# An antibody Fv against the tryptophan patch of thioredoxin-2

This site on thioredoxin-2 from Burkholderiales posed a mixed chemical problem: a tryptophan and neighbouring hydrophobic residues lay among acidic loops. An antibody Fv had to cover a large aromatic ring while leaving the nearby carboxylates either paired or in water.

Target sequence: MTDFSTQTNPAAPDDRSWVVCLCAEWCGACREYRPLFEQVARAHAQFRFAWVDIEDHAELADEFDVETFPTLLIAGTDGTRFLGPLLPHAETLARLLGALQPAQPSAPEVATLLDALGREPAGFSVA

Starting Fv: VH: QITLKESGPTLVKPTQTLTLTCSFSGFSLSTEGVIVGWIRQPPGKALEWLALIFWKGAKFHTTSLKTRLTISKDTSKNQVVLTMTNMDPVDTATYYCARGLYNYERGSLGFDIWGQGTTVTVSS VL: ELVLTQPPSVSAAPGQKVTISCSGSSSNIGRDDVSWYQQLPGTAPKLLIYDNNNRPSGIPDRFSGSKSGTSATLGITGLQTGDEADYYCGTWDDSLIRIVFGGGTELTVL

The predicted pose of the binder on its target:
Amino acid sequence: MTDFSTQTNPAAPDDRSWVVCLCAEWCGACREYRPLFEQVARAHAQFRFAWVDIEDHAELADEFDVETFPTLLIAGTDGTRFLGPLLPHAETLARLLGALQPAQPSAPEVATLLDALGREPAGFSVA
Amino acid sequence: QITLKESGPTLVKPTQTLTLTCSFSGFSLSTEGVIVGWIRQPPGKALEWLALIFWKGAKFHTTSLKTRLTISKDTSKNQVVLTMTNMDPVDTATYYCARGLYNYERGSLGFDIWGQGTTVTVSS
Amino acid sequence: ELVLTQPPSVSAAPGQKVTISCSGSSSNIGRDDVSWYQQLPGTAPKLLIYDNNNRPSGIPDRFSGSKSGTSATLGITGLQTGDEADYYCGTWDDSLIRIVFGGGTELTVL
Repeated sequence: MTDFSTQTNPAAPDDRSWVVCLCAEWCGACREYRPLFEQVARAHAQFRFAWVDIEDHAELADEFDVETFPTLLIAGTDGTRFLGPLLPHAETLARLLGALQPAQPSAPEVATLLDALGREPAGFSVA
Repeated sequence: QITLKESGPTLVKPTQTLTLTCSFSGFSLSTEGVIVGWIRQPPGKALEWLALIFWKGAKFHTTSLKTRLTISKDTSKNQVVLTMTNMDPVDTATYYCARGLYNYERGSLGFDIWGQGTTVTVSS
Repeated sequence: ELVLTQPPSVSAAPGQKVTISCSGSSSNIGRDDVSWYQQLPGTAPKLLIYDNNNRPSGIPDRFSGSKSGTSATLGITGLQTGDEADYYCGTWDDSLIRIVFGGGTELTVL
């Protein structure tokens, strides 16, 4: 009988924290920000970056009560390090990523979003 | 041919929750660019935007009232519902629902169809 | 913290012209088109002007709109006593993700 140990588990879980931008295609500020967000993503391989359109994914985004664009979420399995509005500049995001606060317990809507991102990362990927 | 009409209580006691329904016909909220908004006007004062719901379901609320407001839609009933908690006498106003057509190529939004408004009084 | 600023009131005699200004910023009027609304006493607002300078069907051509930079202007010529109303400018604000209205202008026809 051949050894089936050649079936590895799925690739090791990616444990990098997510950096998520909540935005909308119909918003001019969002369209202008996306290339800057992608620029930051290329410079910060220690994170996974996602773009979540609040119209396309209203079932996930509604619970965040987004009030301004862009709204950023930085979270992982250890909790949430940032959730809130951010000025739409590459330098502002880069500074935030270099000075993250300690993780706090994630709200349920964050956990739901991260689970959706983990199940289907290509649907949200950036860069 | 296109109509919107507000319905709900006209008298509410302080601390109660107000629920207003905007019933409409002649358009679909699912059509790209269609927005339905709620605007109120206290007696003798300016228009105050309260909330919007977008054609795919995104929702926005005025910042000062965000913890008190909920907006939702029922596309099958052609209805948009506004809920406002913890009513106070300063919330006495005429409440309007209105349809907006948003053209994001131009960055333009006009509320071209308004309901007649419903006056809500908050009093003990 | 008005995002859009309008004069509180204007007045003129029948047959004359008035203008009503609306001042905003680069995140609203500077970027997005302006609409104007007429509110006659005791009625719902009515759209007068959309896309800065377009009139809906049924609005007479003595109502006009224009925009320059971060400011918009409603012009009304041939004033009639039936034009006594409150006038509001409105626009979208891309940064705040909201509709912004001006504080309104009361027009009196003397």

All structures and binding outcomes here came from computation, not measurement. Residues are numbered sequentially along each chain, not by an antibody scheme. Each mutant was compared with its parent, the best design up to that point.

## CDR-H2, CDR-L3 and the cluster around target Trp26

The first mutant was VH F54I + VL L96K. VH Phe54 had rested against target Trp26, while VL Leu96 only grazed target Glu67 and Thr68. The pair was predicted to bind more weakly, and no reliable binding geometry emerged. Isoleucine may have covered the indole less well than a flat ring did.

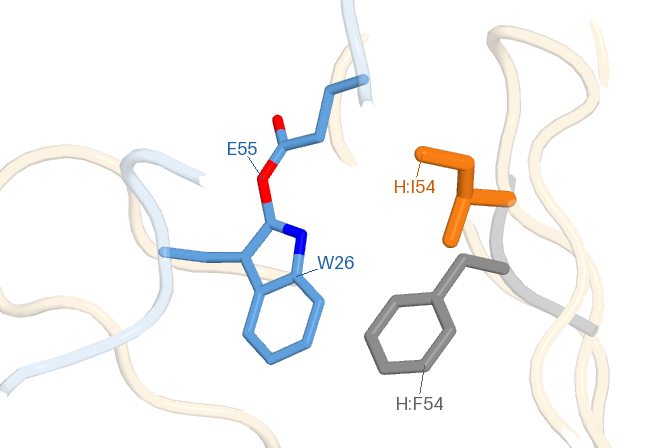
VH F54I beside target Trp26 and Glu55, with the old side chain gray, the new one orange and target residues blue. Each close-up shows one of several predicted models, with close polar atoms joined by dashes; the text counts only contacts that most of the models share.

VH G57D + VL I97M changed a glycine at the fringe of target Glu55 and Asp62, and an isoleucine lying along target Glu67, Thr68 and Phe69. It scored far below the parent and could not be placed with confidence. Repulsion between the new aspartate and the target's acids was one plausible cause.

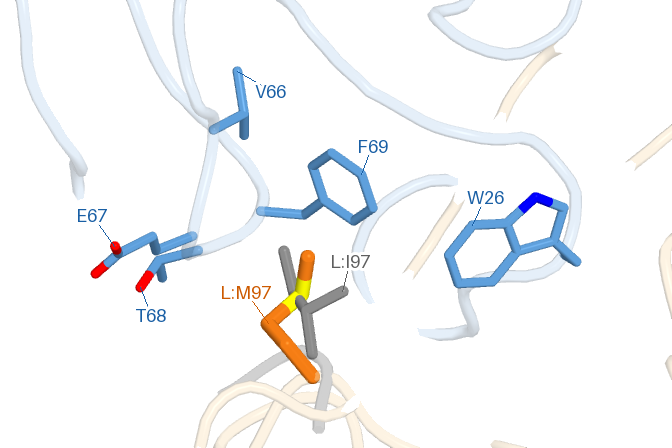
VL I97M with target Trp26 and the stretch from Val66 to Phe69.

In VH F54I + Y104P, both original rings had touched target Trp26. This mutant underperformed badly in silico, with no dependable pose. Two aromatic contacts were at stake, and proline may also have distorted CDR-H3.

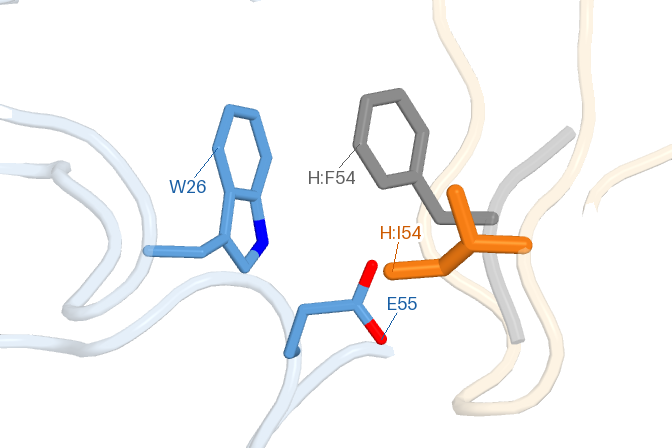
VH F54I, laid onto the parent's pose, near target Trp26 and Glu55.

VL D94R + L96Y altered two marginal contacts, VL Asp94 near target Cys27 to Ala29 and VL Leu96 near target Glu67 and Thr68. It came out far behind in the prediction, its orientation uncertain. Such light contacts did not explain the loss, though the larger side chains may have crowded the interface.

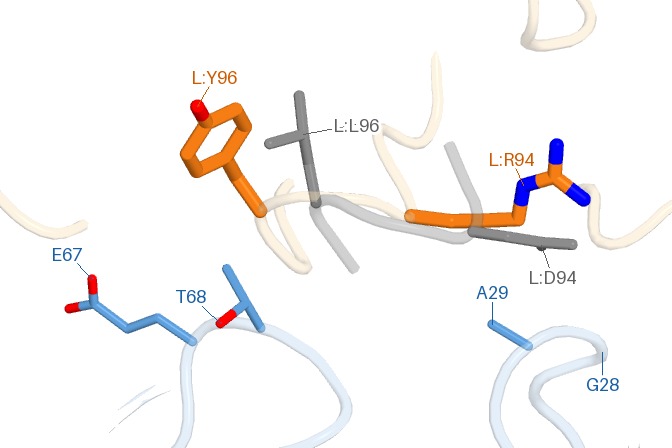
VL D94R + L96Y with target Gly28, Ala29, Glu67 and Thr68.

Next came VH W55D + K56D. VH Trp55 had leaned on target Trp26, and VH Lys56 had made a backbone hydrogen bond to target Glu55 and a salt bridge to target Asp56. Predicted binding was much weaker, without a convincing complex. Two new carboxylates probably suited neither the indole nor the acidic loop.

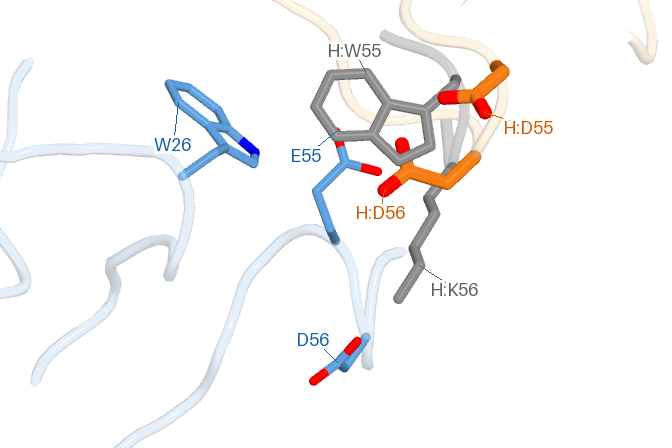
VH W55D + K56D, laid onto the parent's pose, with target Trp26, Glu55 and Asp56.

VH A58I + VL W92M replaced an alanine set against target Glu55 and a tryptophan against target Trp26. The mutant scored far below the parent, and its placement was unresolved. Extra bulk at the first position or loss of the ring at the second could have been responsible.

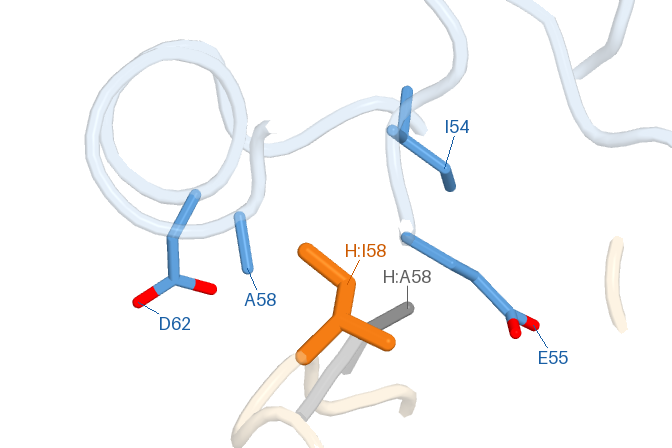
VH A58I among target Ile54, Glu55, Ala58 and Asp62.

VH F60Y + VL D94K involved the phenylalanine that contacted target Trp26, Ile54 and Phe69, and the aspartate near target Gly28. It was predicted to bind far more weakly and gave no trustworthy pose. The hydroxyl may have been costly in hydrophobic surroundings, but the charge reversal was equally suspect.

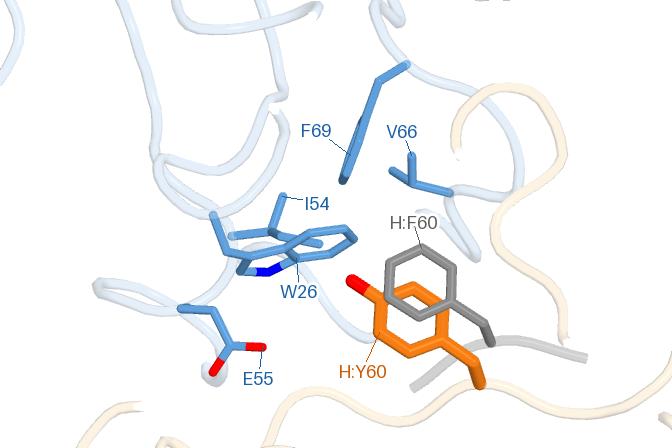
VH F60Y with target Trp26, Ile54, Val66 and Phe69.

VH K56G + G57L exchanged the lysine that engaged target Glu55 and Asp56, along with the glycine that skirted target Glu55. It underperformed in silico, leaving no contacts that could be read reliably. Removing the lysine's salt bridge was a likely contributor.

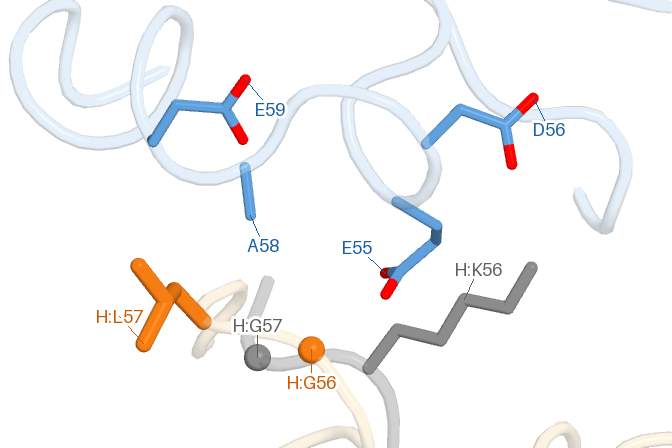
VH K56G + G57L beside target Glu55, Asp56, Ala58 and Glu59.

VH K56G + Y104D combined the same lysine mutation with replacement of a tyrosine on target Trp26. This too came out behind in the prediction, with an uncertain pose, perhaps because it gave up both a charge pair and some cover for the indole.

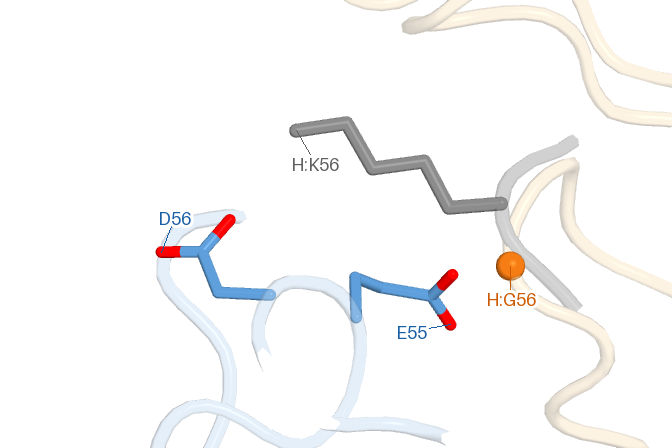
VH K56G with target Glu55 and Asp56.

In VH K59N + F60L, the lysine had just reached target Asp62, and the phenylalanine had spanned target Trp26, Ile54 and Phe69. The result scored far below the parent, with no settled arrangement. Leucine may have filled that hydrophobic patch poorly.

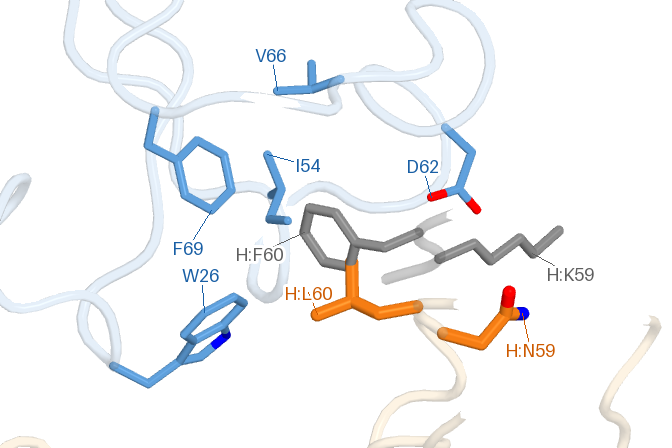
VH K59N + F60L with target Trp26, Ile54, Asp62 and Phe69.

## The CDR3 loops and their neighbour VH Phe60

VH Y104L + VL I99V was also made from the starting Fv. The tyrosine had lain against target Trp26, whereas the isoleucine had no persistent target contact. The mutant was predicted to bind more tightly and became the parent. VH Leu104 still touched target Trp26 and added a backbone hydrogen bond to target Arg31, although VL Arg31 lost its salt bridge to target Glu32. An aliphatic side chain apparently sufficed at VH 104, but the gain could not be assigned to either mutation alone.

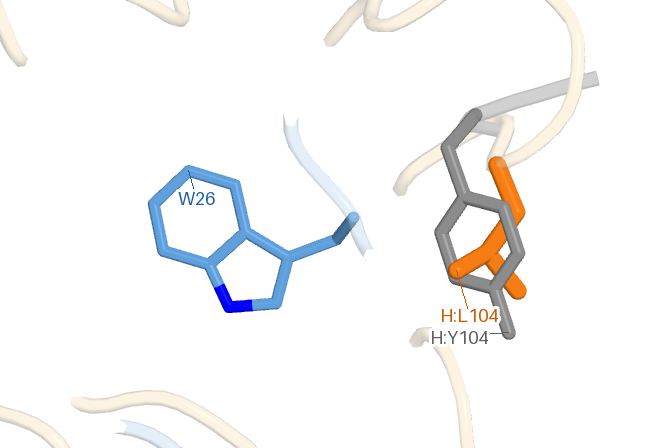
VH Y104L next to target Trp26.

VH F60M + Y102V followed. In the new parent, VH Phe60 touched target Trp26 and Ile54, and VH Tyr102 both lay against target Trp26 and hydrogen-bonded to its backbone. The pair underperformed in silico. VH Met60 kept only the tryptophan contact, and VH Val102 scarcely reached it. Elsewhere, VL Ser95 lost its backbone hydrogen bond with target Phe69, and the bond from VL Asp94 moved from target Gly28 to Ala29. New contacts from VH Trp55 to target Glu55 and VL Arg31 to target Ala29 seemingly failed to compensate for the looser centre.

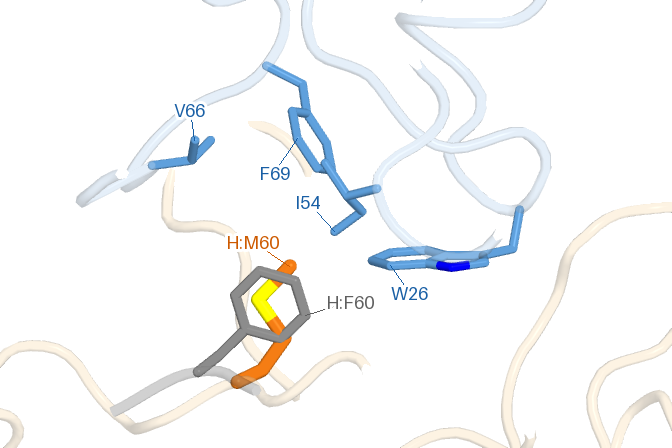
VH F60M with target Trp26, Ile54, Val66 and Phe69.

VL D94Y + L96T changed an aspartate that in this parent touched target Trp26 and Cys27 and hydrogen-bonded to the backbone of target Gly28. The leucine still only brushed target Glu67 and Thr68. The mutant came out far behind in the prediction and lacked a credible pose. Tyrosine was probably too large to reproduce the aspartate's close approach to the backbone.

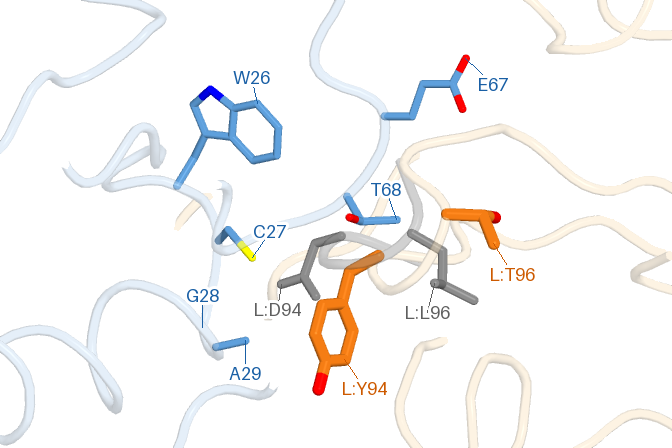
VL D94Y + L96T with target Trp26 to Ala29, Glu67 and Thr68.

## CDR-H3 and the backbone of target Trp26

VH Y102K + VL V99S replaced the tyrosine hydrogen-bonded to target Trp26 and a valine without lasting target contact. It scored below the parent. VH Lys102 lay against the tryptophan but made no hydrogen bond, while VL Arg31 regained its salt bridge to target Glu32. The missing bond may have mattered, or serine may have weakened packing within the Fv.

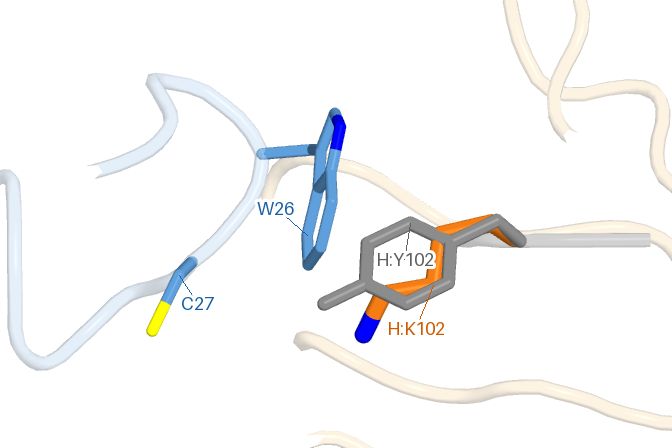
VH Y102K beside target Trp26 and Cys27.

VH F60K + Y102W changed the phenylalanine on target Trp26 and Ile54 together with the tyrosine on target Trp26. Binding was predicted to be much weaker, and the complex was poorly defined. A charge on the hydrophobic patch was a likely penalty, though the bulkier ring could have added to it.

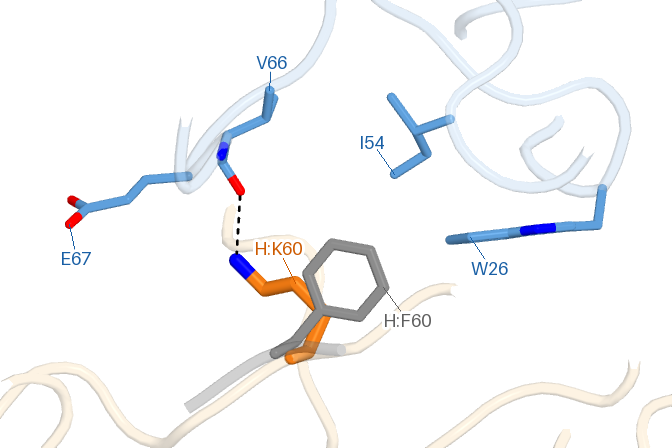
VH F60K with target Trp26, Ile54, Val66 and Glu67.

VH Y102T + G107M replaced that same tyrosine and a glycine in glancing contact with target Trp26. It underperformed by a wide margin in silico, with no reliable placement. Threonine may have been too short to reach the target backbone, and methionine may have strained the loop.

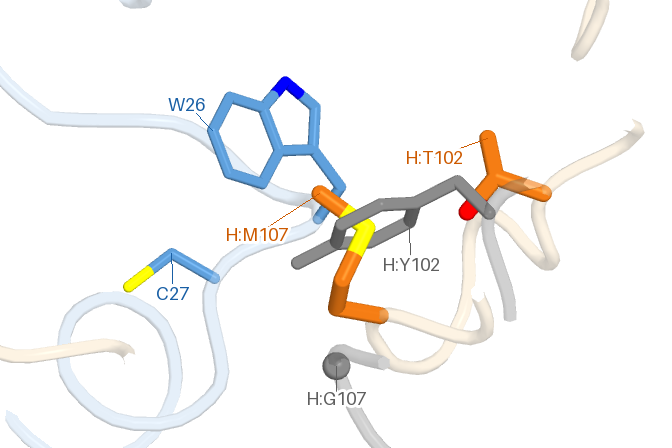
VH Y102T + G107M near target Trp26 and Cys27.

VH Y102K + G110Y again exchanged the tyrosine bonded to target Trp26, this time along with a glycine that had no regular target contact. It came out far ahead in the prediction, and both mutations were kept. Here VH Lys102 both touched target Trp26 and hydrogen-bonded to its backbone. VH Trp55 gained contact with target Glu55, while VL Asp94 lost its bond to target Gly28. VH Tyr110 made no stable contact with the target, so the contacts did not explain the size of the gain. Since lysine at VH 102 had also appeared in a losing mutant, the new tyrosine may have helped by bracing CDR-H3, but it was never tested alone.

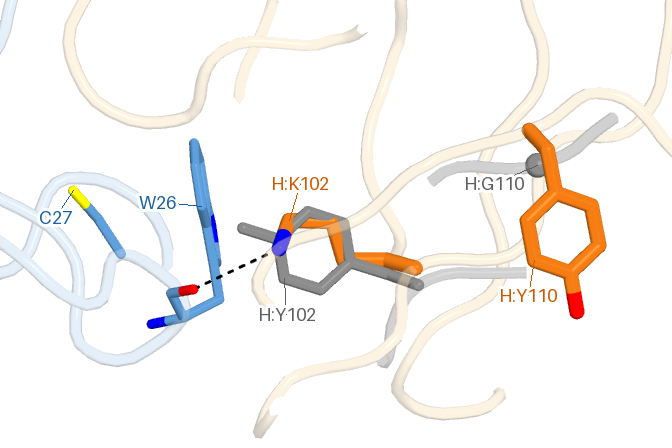
VH Y102K + G110Y with target Trp26 and Cys27.

## The interface as a whole

The best design carried VH Y102K + Y104L + G110Y and VL I99V. It was predicted to bind far more tightly than the starting Fv, with moderate confidence in the modelled interface.

Final Fv: VH: QITLKESGPTLVKPTQTLTLTCSFSGFSLSTEGVIVGWIRQPPGKALEWLALIFWKGAKFHTTSLKTRLTISKDTSKNQVVLTMTNMDPVDTATYYCARGLKNLERGSLYFDIWGQGTTVTVSS VL: ELVLTQPPSVSAAPGQKVTISCSGSSSNIGRDDVSWYQQLPGTAPKLLIYDNNNRPSGIPDRFSGSKSGTSATLGITGLQTGDEADYYCGTWDDSLIRVVFGGGTELTVL

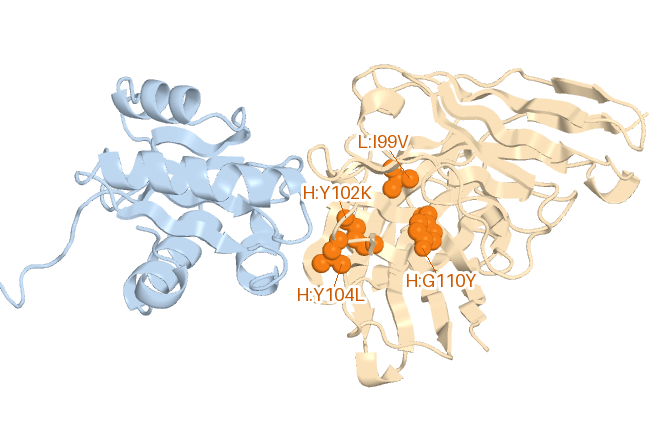
The final complex, with the target pale blue, the Fv pale orange and side chains that differ from the start as orange spheres.

Because every mutant carried two mutations, the preferences at single positions remained inferences. The predictions favored enclosing target Trp26 with aromatic rings at VH 54, 55 and 60 and VL 92, with VH Phe60 also reaching target Ile54. Leucine served at VH 104. VH 102 seemed to need a side chain able to lie along the tryptophan and donate a hydrogen bond to its backbone, as tyrosine did, and as lysine did alongside VH Tyr110.

Around that centre, the favored design met the target's acids with lysines: VH Lys56 at target Asp56, VH Lys59 at target Asp62, and framework VH Lys66 at target Asp65 and Glu67. It kept small residues at VH 57 and 58, aspartate at VL 94, and VL Ser95 and Ile97 against the target loop bearing Phe69. The predictions disfavored mutants that put acids into CDR-H2, large side chains at VL 94, short ones at VH 102, proline or aspartate at VH 104, or any of the tested replacements for VH Phe60.